Q: The target is a succinyltransferase-like protein from Terracoccus luteus, possibly just one domain: MDARSLRRRAATRLRVRLEQARAQALTLRFAGVRVHPRARLARGVRVDVAPGGRLVLGPCAVAGGTVIEVGPAGRLELLGDFVGPGSVVVARRSVRVGPGTLVAEMCVLRDSDHARASDGTIDPVAHDSAPVTVGAHCWLGARVTVLKGVSLGDGSTAGAGAVITRDVAAGSTVVGVPARALGGDGG

The starting design is a 68-residue minibinder: SIEEALEVVKEVGKEHGDPVILRFSRMALKAFEKGNRDFARQVLRTLYQYISMNYDLSDEAEEVLESL

In silico complex, binder last:
């Protein structure tokens, strides 16, 4: 093993340790946070957990530019293995991403919209929310948006650019805007 | 090429015993075999990002995956 390889390995180990330390530091910054020992936050990840909010960060590697927000009544469980760069994950009520799931870059997982007053105007404070659940072993392609109240079953797949407006059955693949299942013949 | 990338990610998954890599490399292979080249490439690009955060790659493997 040459010196170039040794330097590269050492740099990788340092980066991983810094990312793990960054993840652990969330428990000092916010009261409602639990962080798995192998959790990692790359440089440039932004996290905000309001008082009363709860975040469970599993053994997940979160890439830079990703924004994680948990509101005062929000619960967020990020138990998957990877969240790609520039993604947005927002829990005002409940968002869960199951183990073994990969979320690619620029995805949006958000369980809420601003509420509307009876006259149709946007309420700057209140939100309408409904839980978002992404199961275990799912793949969300680049730029996928999951709308509030949607459940993706275990082993499901969303093609790049899909906007998921309704539940996705376990093991199925959806694509498009709005997302629809690819043909259902298992074979 | 997608063919080379499929082999690289499979070998990386075996080398490290990483079931995430093995599962999604198998998904990419299935898509490729059905003629869904774009879908296979999308999965492989996500795997490259995941692998890059978690493991060191040889120069040869890196060159293959960068071409996706």

How does it sit?

A: The binder's second and third helices lie across target loops bearing F82, L102 and W139. The end of the third helix reaches the target's R15 and R40. Every structure and binding effect here, however plausible, is computed rather than measured. Each edit changes the incumbent, the best binder so far.

Q: Binder R23 hydrogen-bonds to target H137, and binder T46 to target W139 while packing against F82, L102 and A104. Would R23Y with T46V hurt binding?

A: Yes, it's predicted to hurt badly. No reliable pose emerges. Valine lacks threonine's hydroxyl and tyrosine lacks arginine's charge, but either edit could be responsible.

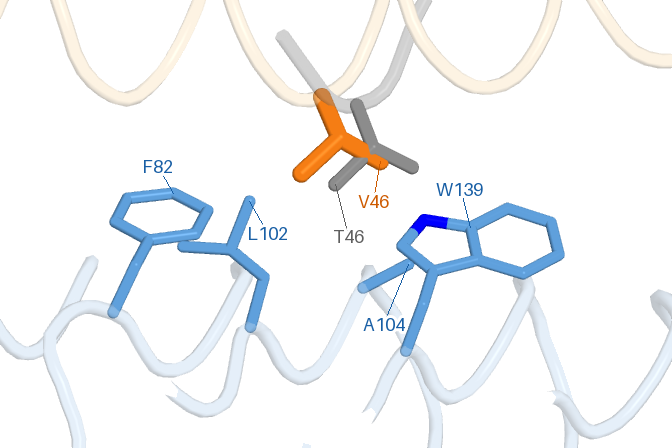
Binder T46V beside target F82, L102, A104 and W139, with the old side chain gray, the new orange and target residues blue. These views use one predicted model apiece and draw its polar contacts as dashes; only those that persist from model to model count as bonds in the text.

Q: Binder M53 rests against target A61, A63 and F82, its backbone hydrogen-bonding to R15 and R40. Is M53E likely to strengthen binding?

A: No, it probably weakens it greatly. Glutamate leaves those partners for target P85. A charge presumably sits poorly on that nonpolar patch.

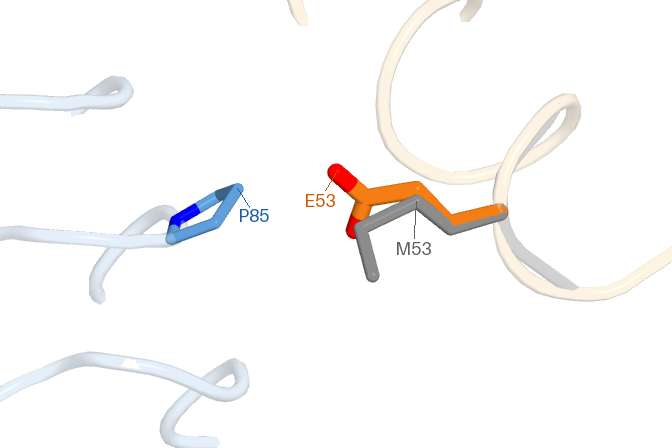
M53E near target P85, with the old binder overlaid on the new pose.

Q: Binder F24 packs against target L102, C138 and W139, while binder L47 grazes L102. Does F24Y with L47I hold the target more firmly than the incumbent?

A: No, less firmly, by prediction. Tyrosine hydrogen-bonds to the target backbone at G100 and C138 but stops packing on C138, and isoleucine makes no lasting contact. New hydrogen bonds need not repay the cost of burying a hydroxyl, though L47I may share the blame.

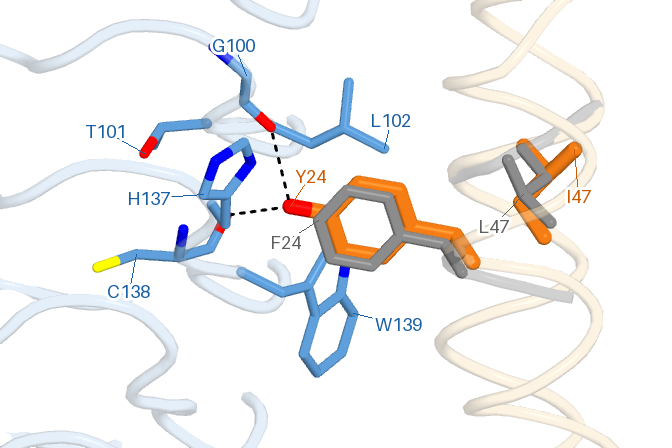
F24Y and L47I with target G100, L102, C138 and W139.

Q: Does R23N with M53E, changing the binder's contacts at target H137 and around F82, make it stickier?

A: No, far less sticky in the model. The binder sits differently, with asparagine just brushing target D81 and glutamate finding no stable partner. M53E already fared badly alone, so R23N's share is unclear.

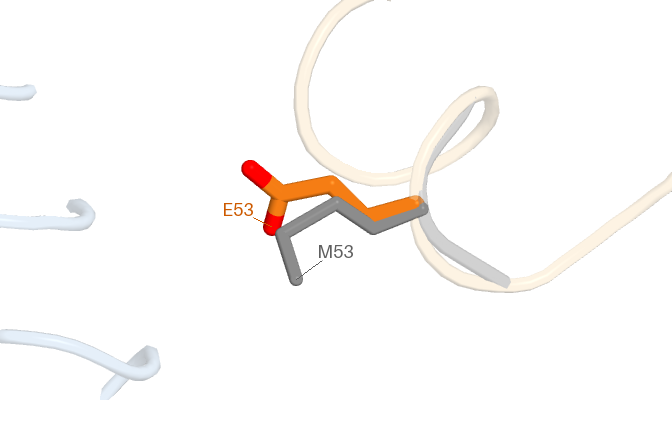
M53E, with the old binder overlaid on the new pose and no target residue near enough to draw.

Q: Binder V20 touches target D81 and L102, and binder V43 touches W139. Quick sanity check on V20E with V43I: gain, loss, or wash?

A: A predicted loss. Isoleucine stays on target W139. Glutamate hydrogen-bonds to H137 but lies near the negative D81, so repulsion is a plausible cause.

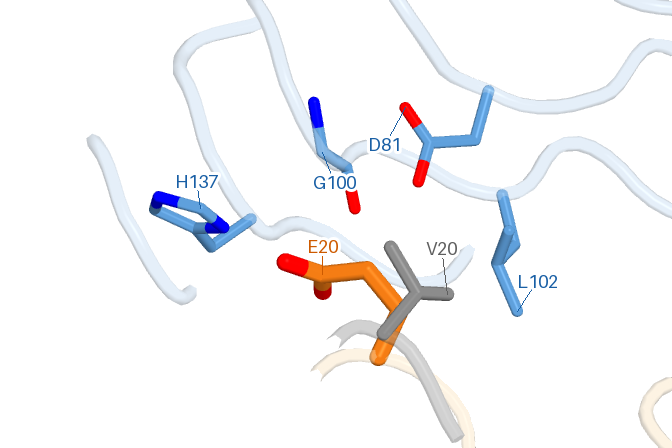
V20E with target D81, G100, L102 and H137.

Q: Would R23S alone, at the binder's contact with target H137, hurt binding?

A: Yes, a large drop is expected. Serine keeps no steady contact, and binder M53 loses its backbone bond to target R15. Arginine's reach seems to help seat the whole binder.

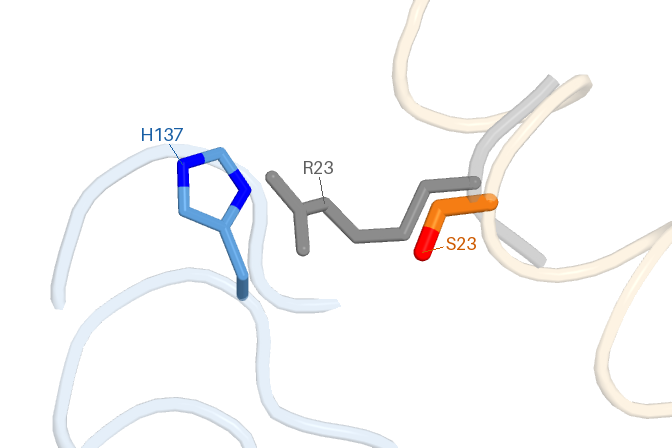
R23S beside target H137.

Q: Binder F39 lies against target W139, T157 and T173. Is F39M likely to strengthen binding?

A: Yes, likely, and this design becomes the incumbent. Methionine packs only on target T173, so the contacts don't explain the gain. A flexible chain may fit this edge more easily than a ring.

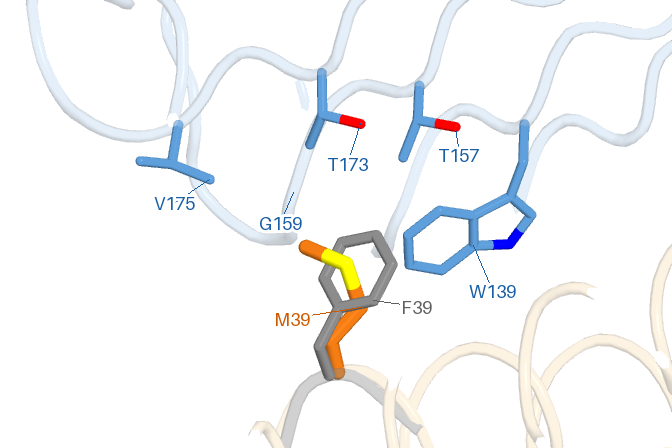
F39M with target W139, T157 and T173.

Q: Binder Q42 packs on target W139 and A160 and hydrogen-bonds to A160's backbone. Does Q42V give a firmer hold than the incumbent?

A: No, the predicted hold is much weaker. Valine keeps the packing but cannot make the bond, and binder T46 loses target W139 and F82. Glutamine's amide probably braces this stretch of helix.

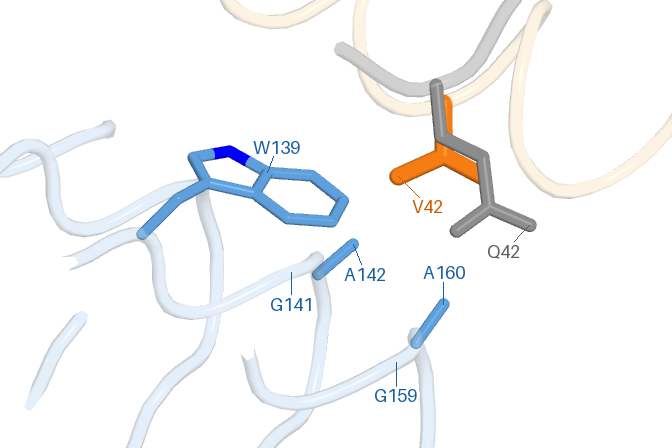
Q42V with target W139, G159 and A160.

Q: Binder F24 sits on target L102, C138 and W139, while binder L57 has no regular partner. Does F24L with L57I make the binder stickier?

A: No, less sticky, as modelled. Leucine keeps target L102 and W139 but misses C138, and isoleucine grazes R8. New polar contacts elsewhere don't compensate. Leucine may fill the site less well, though neither edit is isolated.

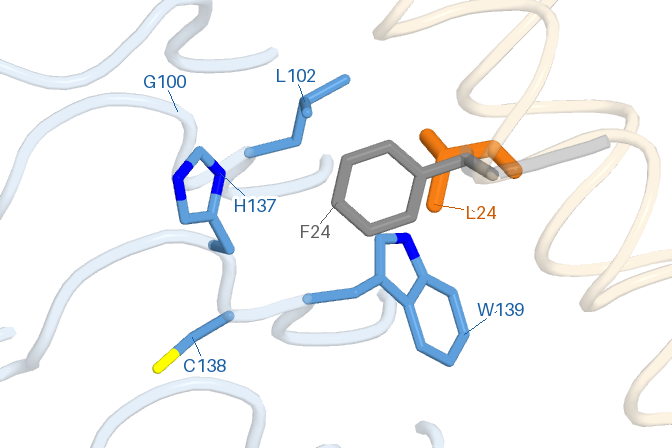
F24L with target L102, C138 and W139.

Q: Binder N54 hydrogen-bonds to target R40. Is N54P a gain, loss, or wash?

A: A large predicted loss. Proline packs on target R40, with backbone bonds to T12 and R15, but binder V20, R23 and F24 all lose packing. Lacking a backbone NH, proline probably distorts the helix end and displaces the binder.

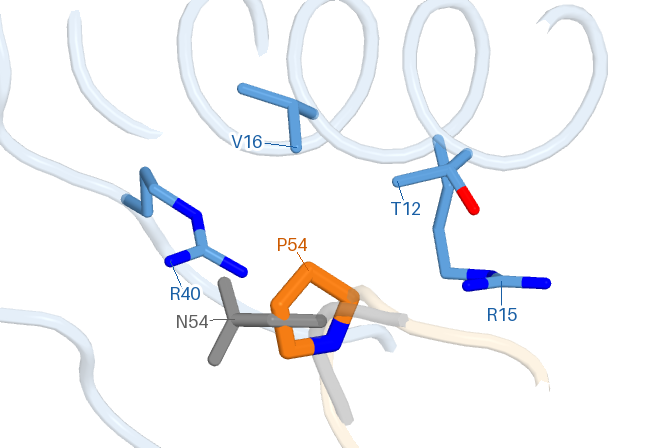
N54P with target T12, R15 and R40, the old binder overlaid on the new pose.

Q: Would V20I with N54M hurt, given that binder V20 touches target D81 and L102 and binder N54 bonds to R40?

A: No, it should help, actually, and both edits join the incumbent. Isoleucine adds packing on target G100, while methionine only skims R40 and A61. The extra packing may explain the gain, though credit is uncertain. The asparagine's bond appears dispensable.

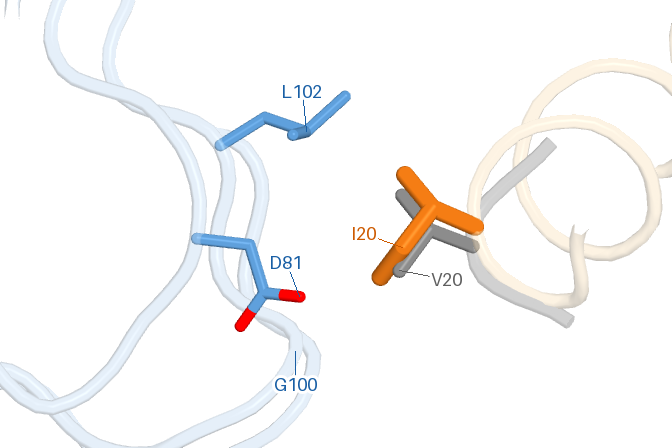
V20I with target D81, G100 and L102.

Q: Binder F24 still covers target L102, C138 and W139, and binder D59 forms a salt bridge with R8. Is F24M with D59N likely to strengthen binding?

A: No, it probably weakens it. Methionine misses target C138, and neutral asparagine gives up the salt bridge. Either loss could matter.

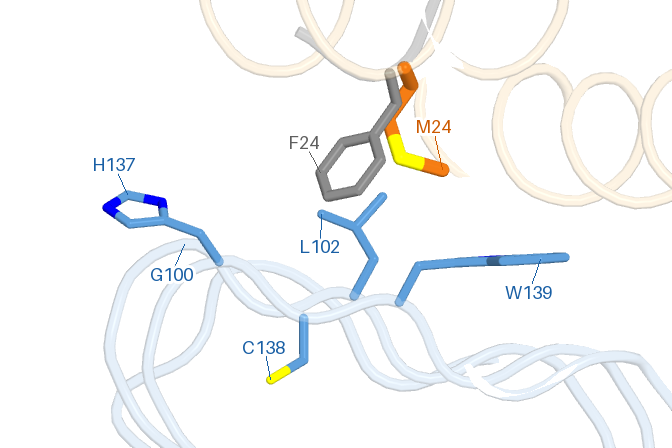
F24M with target L102, C138 and W139.

Q: Binder Y50 packs on target F82 and L102, and binder M54 skims R40 and A61. Does Y50G with M54R grip more firmly than the incumbent?

A: No, far less firmly in the prediction, and no dependable pose is found. Glycine removes a large ring and tends to loosen helices, while arginine could repel target R40. The two effects can't be separated.

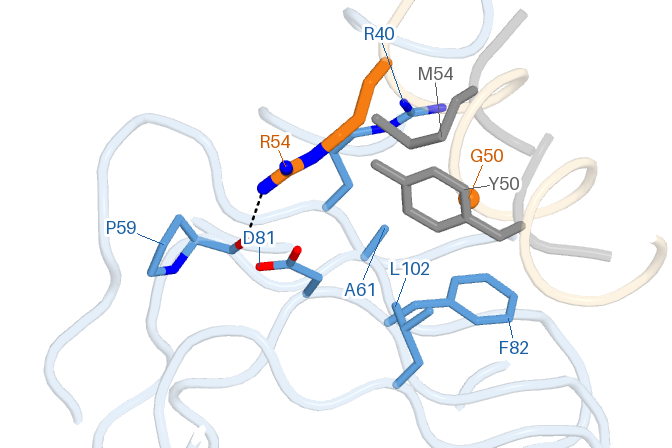
Y50G and M54R with target R40, A61, F82 and L102.

Q: Binder F24 meets target L102, C138 and W139, and binder Q42 bonds to A160. Does F24H with Q42I make the binder stickier?

A: No, it's computed to be much less sticky. The pose shifts: histidine hydrogen-bonds to target D81, isoleucine moves to T157, and binder I20 loses its packing. Both edited residues leave W139, perhaps because one site gains polarity and the other loses its amide.

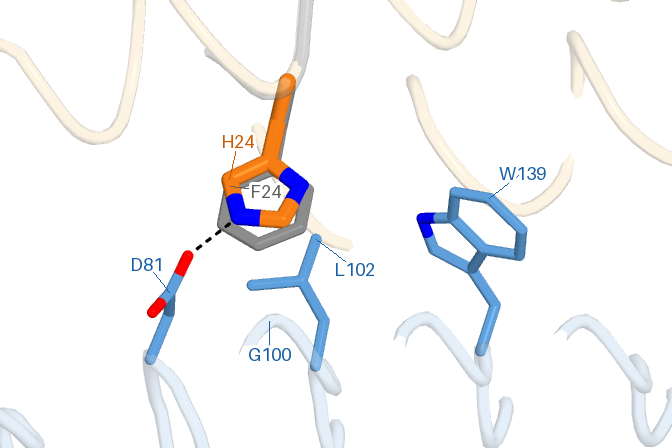
F24H with target D81, L102 and W139, the old binder overlaid on the new pose.

Q: Binder V43 rests on target W139. Quick check on V43L: gain, loss, or wash?

A: A predicted gain, giving a new incumbent. Leucine also rests on target W139, while binder M27 eases off it. The contacts show no clear cause, but leucine may cover the ring better and generally suits helices more than valine.

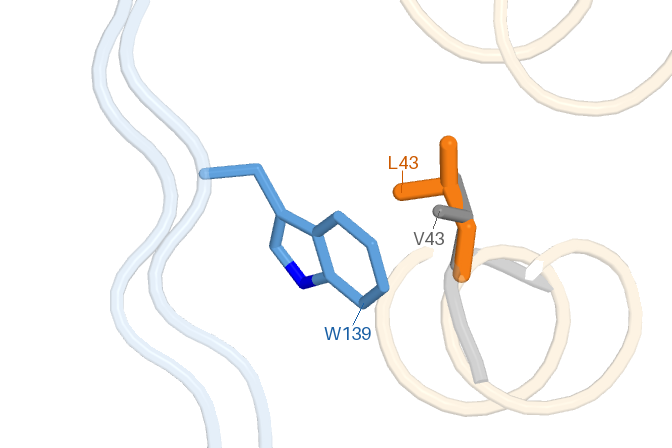
V43L beside target W139.

Q: Would L43Q, at that same contact with target W139, hurt binding?

A: Yes, it's predicted to hurt, so leucine stays. Glutamine still touches the ring but gains no hydrogen bond to the target, probably a poor trade for a nonpolar side chain.

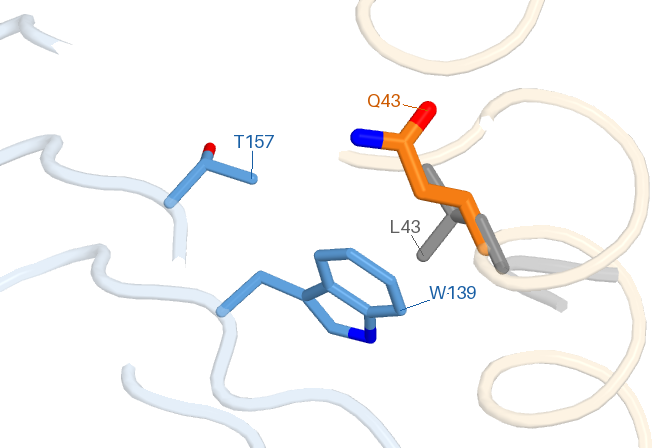
L43Q with target W139 and T157.

Q: Binder I20 packs on target D81, G100 and L102, and binder M27 only brushes W139 and T157. Is I20T with M27Q likely to strengthen binding?

A: Yes, likely, and both are kept. Threonine hydrogen-bonds to target D81 while still packing on L102, and glutamine hydrogen-bonds to T157. Neutral polar groups seem to suit these spots, though neither edit earns separate credit.

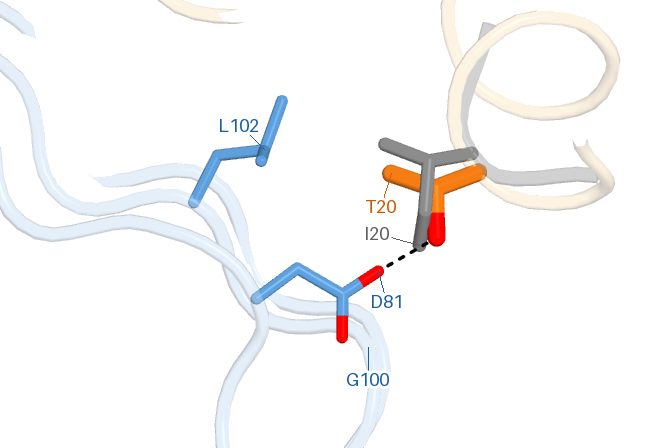
I20T with target D81, G100 and L102.

Q: Which design is best overall?

A: That last one, carrying V20T, M27Q, F39M, V43L and N54M. Its modelled interface is confident, and it is predicted to bind far better than the start: SIEEALEVVKEVGKEHGDPTILRFSRQALKAFEKGNRDMARQLLRTLYQYISMMYDLSDEAEEVLESL

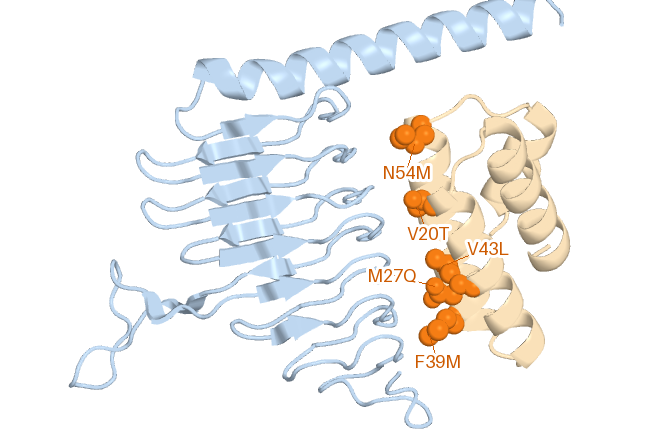
The final complex, target pale blue and binder pale orange, with side chains that differ from the start as orange spheres.

Q: What does this target want from a binder?

A: The predictions favor nonpolar cover over target W139, L102 and F82, supplied by binder F24, M39, L43, Y50 and M53. Single edits support methionine at 39 and 53 and leucine at 43. Every replacement of F24 loses packing on target C138 and fares worse, though always alongside another edit.

They also favor well-placed polar groups: binder R23 reaching target H137, Q42 bonding to A160's backbone, and, on less direct evidence, T46 at W139, T20 at D81, Q27 at T157 and D59 at R8.

On the binder, they argue against glutamate at 53 and probably 20, a short side chain at 23, a branched nonpolar one at 42, glutamine at 43 and proline at 54. An added hydrogen bond is no assurance of better predicted binding when it costs packing or brings like charges together.